# Shaping a minibinder against the strand edge of Sm protein G

The binder covers an exposed β-strand edge on small nuclear ribonucleoprotein G from green plants, along with the adjoining sheet face and nearby loops. Hydrophobic side chains fill the middle of this surface, and charged ones line its rim.

Target sequence: MSRSGQPPDLKKYMDKKLQIKLNANRLVVGTLRGFDQFMNLVVDNTVEVNGNEKTDIGMVVIRGNSVVTVEALEPVGRMQ

Starting binder, 83 residues: GNLEFDPDAYENLMERANEKAVERLKELHERLREKYKENGIEIRMRIEDGLVLFLIYAAEDEEIQEEAREELMEEVVEILKQQ

This is the structural model for those sequences.
């Protein structure tokens, strides 16, 4: 049956500025500093975008089950 | 009694691994808060809907604040690498 939980290979995204969509339509932008096999992410210099407002939230650990999408905002190797 | 793969059991195992990471983050937070308390630095940890936020406040010394931030970052990343 359907199987979830094959994480993408995030090594190419290390130290890249990412846009990360979370559950409940939350959106954060920041620099990827670490991850684990469960897609928990360490993001630094993080800004949360709430409609018209951007809030600096600093260093954030994002739990993997809250991540909907991850998009690089700068080139990642050969993925141009 | 079947011994089939149980998707709910797999999901529960992943949640327990995440709980262990959060507990290690809590222990790290307590240790660094105590370490930097005498420098006038306050480190707050908040857990919100899928996020663990670390907020660092310093009244006076930006260099010590940056040192604390860098140390916190390095140790948080290390905790995740050990997962």
């Amino acid at each position: 049956m359907s199987r979830s939980g094959q994480p993408p290979d995030l090594k190419k995204y290390m130290d890249k500025k990412l846009q990360i969509k979370l559950n409940a339509n939350r959106l954060v932008v920041g620099t990827l500093r670490g991850f684990d096999q469960f897609m928990n992410l360490v993001v630094d210099n993080t800004v949360e975008v709430n409609g018209n407002e951007k809030t600096d939230i600093g260093m954030v650990v994002i739990r993997g089950n809250s991540v909907v999408t991850v998009e690089a905002l700068e080139p990642v190797g050969r993925m141009q | 009694g079947n011994l089939e793969f149980d998707p709910d059991a797999y999901e529960n195992l992943m949640e327990r691994a995440n709980e262990k990471a959060v507990e290690r983050l809590k222990e790290l937070h307590e240790r660094l808060r105590e370490k930097y308390k005498e420098n006038g630095i306050e480190i707050r940890m908040r857990i919100e809907d899928g996020l663990v936020l670390f907020l660092i406040y310093a009244a006076e010394d930006e260099e010590i604040q940056e040192e604390a931030r860098e140390e916190l970052m390095e140790e948080v990343v290390e905790i995740l690498k050990q997962q």

The binder's second strand and the loop before it form backbone hydrogen bonds with target M59, V61 and R63. Helix 1 passes over target F38, N40 and V61, while helix 2 lies across target R33, V42 and M59.

Every structure and binding outcome here is predicted, and nothing is measured. Each step mutates the template, meaning the best design so far.

## The paired strand and its flanking helices

Step 1 is L53I, and the variant is predicted to associate with the target more readily than the starting design. The leucine on strand 2 rests against target I57, whereas isoleucine reaches both I57 and V60. Its β-branched shape also suits a strand, so packing and backbone preference may both help. L53I enters the template.

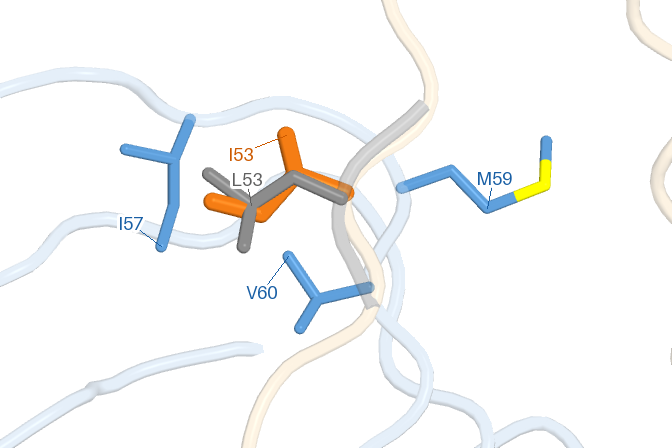
L53I beside target I57, M59 and V60, with the old side chain gray, the new one orange and target residues blue. Throughout, dashed lines are the polar contacts of just the one model drawn; the text counts only contacts that most of the models share.

Step 2, N18H/E48W/D49I/L72F, should sharply lower computed affinity. In the template, binder N18 touches target R63 and binder L72 meets target M59. Binder E48 and D49 hold target R26 through a salt bridge and a backbone hydrogen bond, respectively. The variant has no reliable placement. Removing both acids near an arginine is a plausible cost, but no single mutation can be blamed.

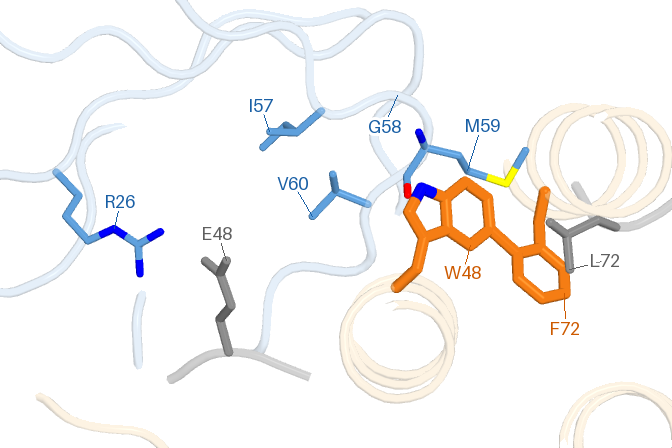
E48W and L72F, overlaid on the earlier pose, near target R26, I57, M59 and V60.

Step 3 makes Y10F, which is expected to bind about as well as the template. The helix 1 tyrosine only grazes target R3, and phenylalanine finds no lasting partner, so the hydroxyl seems to matter little. The template keeps Y10.

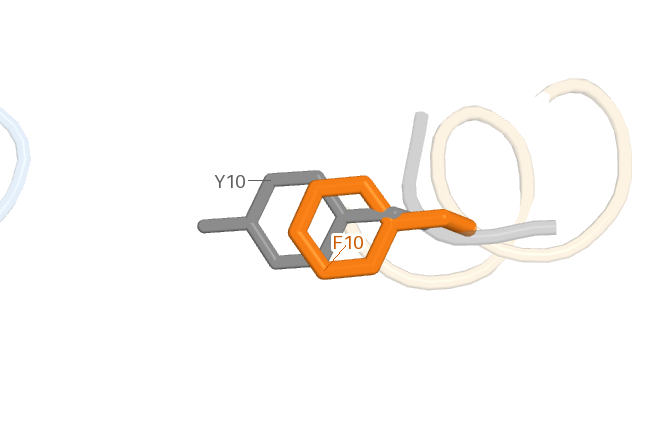
Y10F, with the old binder laid onto the new pose and no target residue near enough to draw.

Step 4, F54D, is predicted to associate far less readily. Binder F54 pairs its backbone with target M59, but the aspartate variant cannot be placed with confidence. Aspartate has the same backbone groups, so the likely trouble is its side chain, which favors strands poorly and brings charge into hydrophobic surroundings.

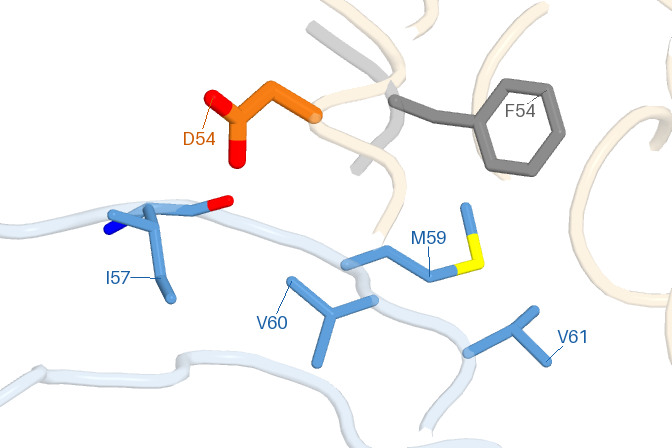
F54D beside target I57, M59, V60 and V61.

Step 5, L80R, should greatly reduce affinity in silico. Near the end of helix 2, L80 nestles among target F35, D36, N40, L41 and V42. With arginine, no dependable pose emerges. This pocket probably suits a compact hydrocarbon better than a long, charged side chain, even with an aspartate at its edge.

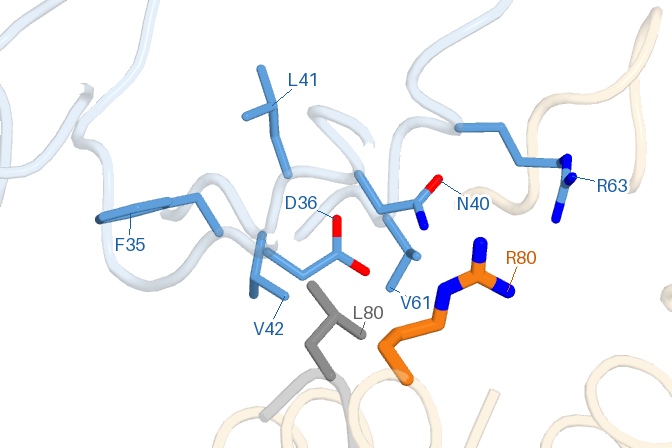
L80R among target F35, D36, N40, L41 and V42.

Step 6 combines R24K/R33K/L51I/E75R, and the variant is modelled to bind worse. Binder positions 24, 33 and 75 have no persistent target contact before or after. On strand 2, isoleucine 51 retains target L22 and V60 but loses leucine's contact with I62. Branching near the backbone may fit poorly here, though the helix mutations could also contribute.

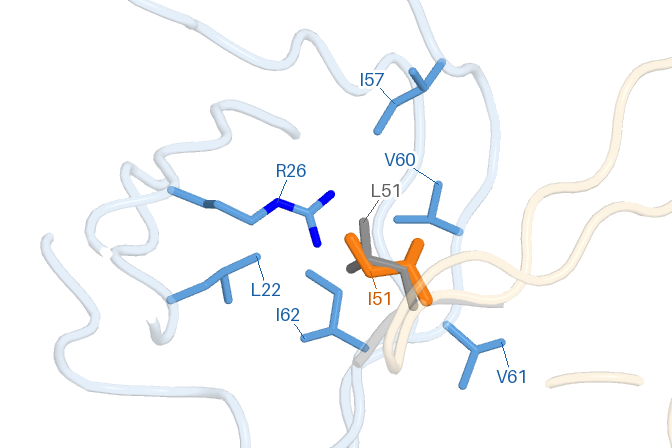
L51I near target L22, V60 and I62.

Step 7, M14L/L25W/L80D/Q83H, is expected to associate much less readily. In the template, binder M14 leans on target F38 and binder L25 on target V61. Binder L80 fills its pocket, and Q83 hydrogen-bonds to target D36 and Q37. The variant's position is too uncertain to read contacts from. Burying a charge at 80 would echo step 5, but the other mutations may share the cost.

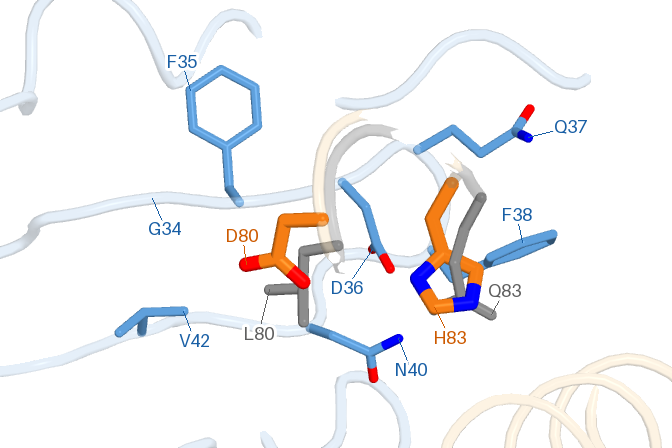
L80D and Q83H, overlaid on the earlier pose, near target F35, D36, Q37, F38 and V42.

## The rim and the second strand

Step 8, E15Y, should lower modelled affinity. On helix 1, glutamate and tyrosine alike only brush target R63, so the contacts do not explain the loss. The template still carries L53I alone.

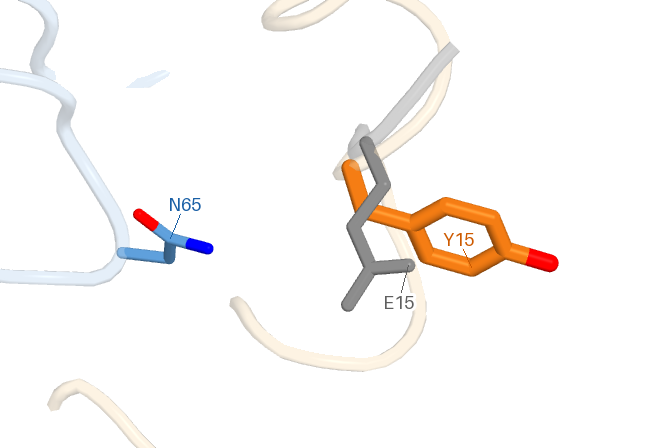
E15Y near target N65.

Step 9 makes L55Q, which is predicted to bind far better. Both side chains lie against target I57, and elsewhere binder M14 loses its contact with target F38. Neither observation accounts for so large a gain. Perhaps this part of strand 2 is partly exposed, letting glutamine pack with its methylenes while its amide faces water. L55Q joins the template.

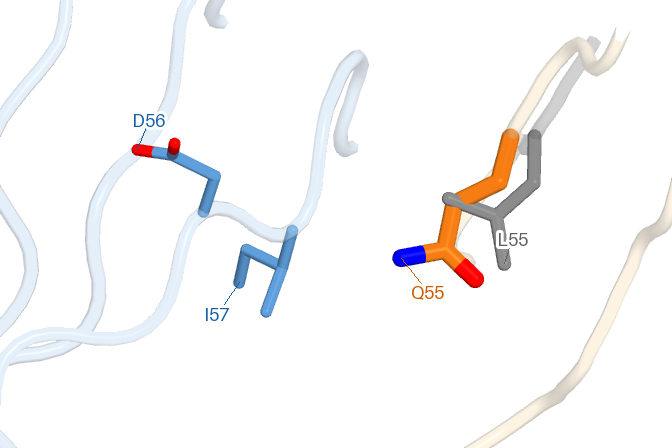
L55Q beside target D56 and I57.

Step 10, F5S/L51R/Q55K/L80D, is computed to associate far less readily than the new template. Binder F5 has no stable target partner, but L51 sits against target L22, V60 and I62, binder Q55 against target I57, and binder L80 in its pocket. The variant yields no trustworthy pose. Placing charges against these largely hydrophobic sites is a likely cause, although their effects cannot be separated.

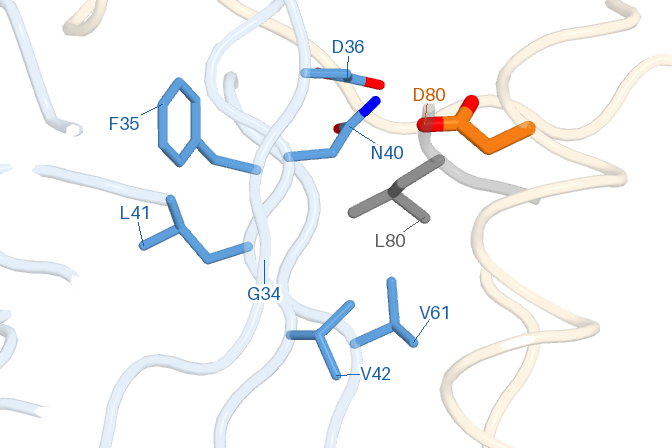
L80D, overlaid on the earlier pose, among target F35, D36, N40, L41 and V42.

## The helices and the sheet face

Step 11, F5Y/A17Y/E48D/R69L, should lower predicted affinity. Binder position 5 stays out of contact, and D48 preserves the salt bridge to target R26. Binder Y17 keeps alanine's contact with target F38 and adds a hydrogen bond to target D36. Binder L69, however, gives up arginine's salt bridge to target D44 and only skims D44 and M59.

Elsewhere, packing is gained at target F38 and M59, while binder M73, L80 and Q83 lose contacts with target D44, L41 and Q37, respectively. The missing salt bridge, or a shift caused by the bulky Y17, may outweigh the additions.

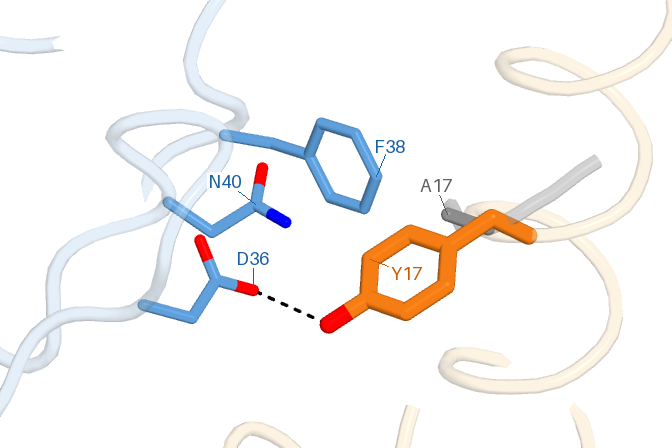
A17Y near target D36, F38 and N40.

Step 12 makes E70R, which is expected to bind about as well as the template. Neither side chain at this helix 2 position engages the target, which may be why reversing the charge is tolerated. Binder M14 regains target F38 without evident benefit, and E70 stays.

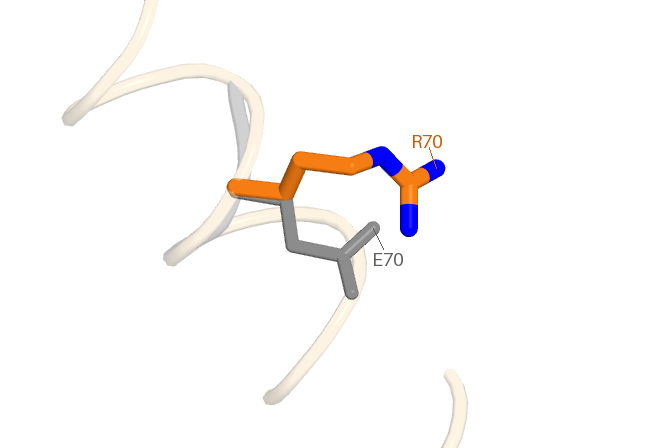
E70R, with no target residue close enough to draw.

Step 13, L72K, is predicted to associate much less readily. Lysine still lies against target M59, as leucine does, and binder M14 and N18 even pick up target F38 and R63, respectively. The likely penalty is holding a charge beside a methionine, partly away from water. A contact can persist while its chemistry becomes unfavorable.

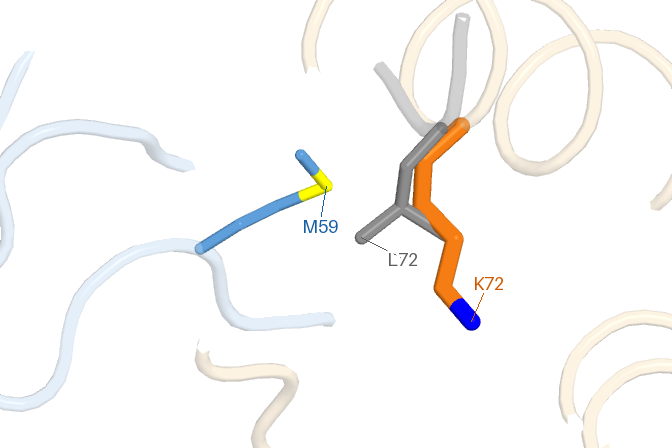
L72K beside target M59.

## Both sides of the strand edge

Step 14, E48D/L51M/E62Q/M73L, should raise affinity in silico. Binder D48 keeps the salt bridge to target R26 and remains near the like charge of the target's own E48. Binder M51 holds target L22 and V60 while trading I62 for I57, so contact with I62 appears dispensable. Binder L73 retains target R33 and M59 but leaves D44, and binder position 62 stays clear of the target.

Binder M14 and N18 also gain the same contacts as in step 13. Flexible methionine may suit the patch under position 51, but the credit belongs to the set, and all of it enters the template.

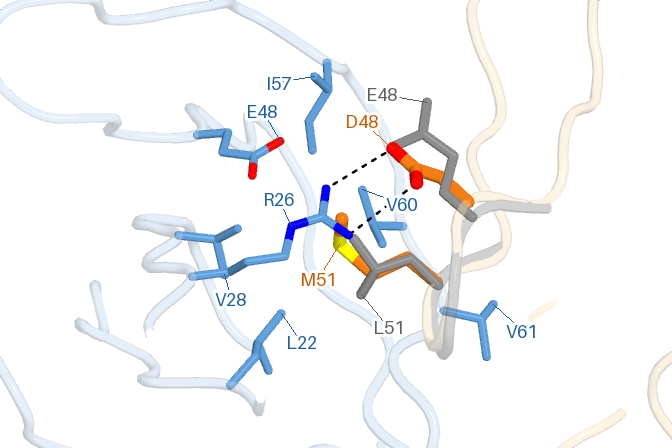
L51M and E48D near target L22, R26, E48, I57 and V60.

Step 15 combines N18A/A21L/N39D/V76A, and the variant is modelled to bind better. Binder A18 gives up asparagine's hydrogen bond to target N40 but still touches target R63. One helical turn along, L21 reaches target N40 and V61, where alanine has no regular contact. On helix 2, A76 meets target M59 in place of valine's partner, V42. Binder position 39 remains off the interface.

Binder F54 now rests against target M59 and binder L73 against target D44, while binder M51 loses target I57. The added leucine packing is an appealing explanation, though no variant isolates it. The whole set is carried forward.

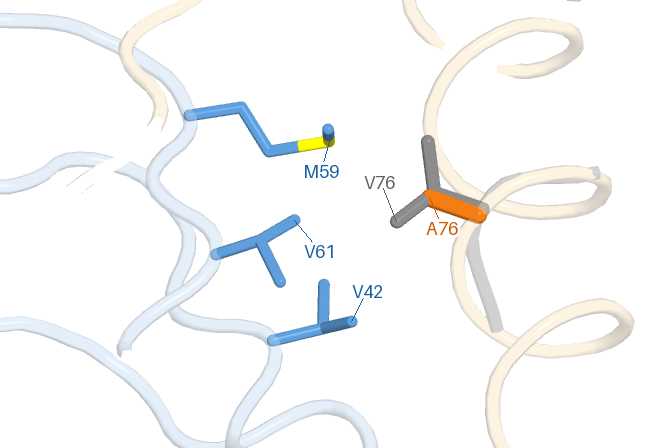
V76A near target V42, M59 and V61.

Step 16, A18G, is predicted to associate about as readily as the template. Removing the methyl group leaves only a glancing contact with target R63, suggesting that this packing contributes little. The template keeps A18.

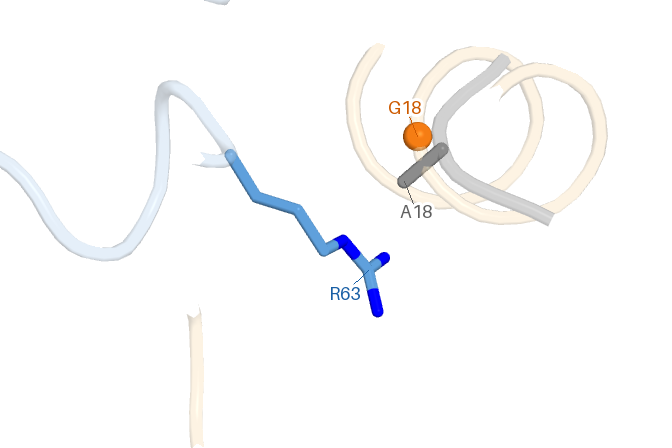
A18G beside target R63.

## The whole interface

The best design comes from step 15 and is predicted to bind far better than the start, with a confidently modelled interface. It carries N18A/A21L/N39D/E48D/L51M/L53I/L55Q/E62Q/M73L/V76A.

Final sequence: GNLEFDPDAYENLMERAAEKLVERLKELHERLREKYKEDGIEIRMRIDDGMVIFQIYAAEDQEIQEEAREELLEEAVEILKQQ

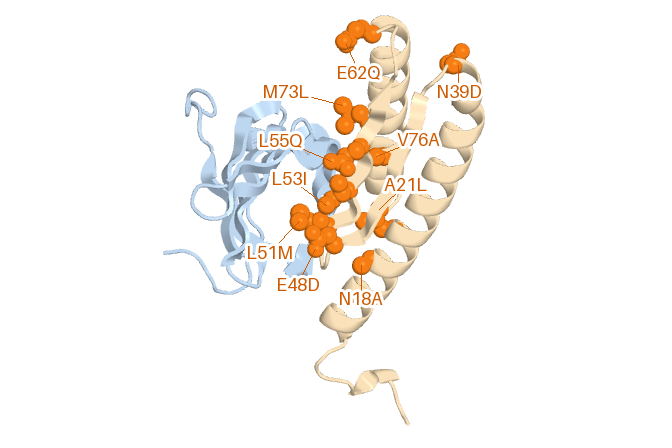
The final complex, with the target pale blue, the binder pale orange and side chains that differ from the start as orange spheres.

The predictions favor a binder strand paired with the target's M59 to R63 edge. Along that strand, they prefer isoleucine at 53, phenylalanine over aspartate at 54, and glutamine over leucine at 55. Methionine at 51 is supported only as part of a set.

On the binder's helices, they favor leucine at 72 against target M59 and at 80 in the pocket around target F35 and V42. With less direct evidence, they support binder L21 over target V61, binder L73 and a small residue at 76 beside target M59, and salt bridges from binder D48 to target R26 and binder R69 to target D44.

Binder positions 10, 18 and 70 tolerate the single mutations tried, whereas tyrosine at 15 is disfavored. Above all, the predictions argue against charge at binder positions 54, 72 and 80, where a lone charged substitution sharply weakens modelled binding.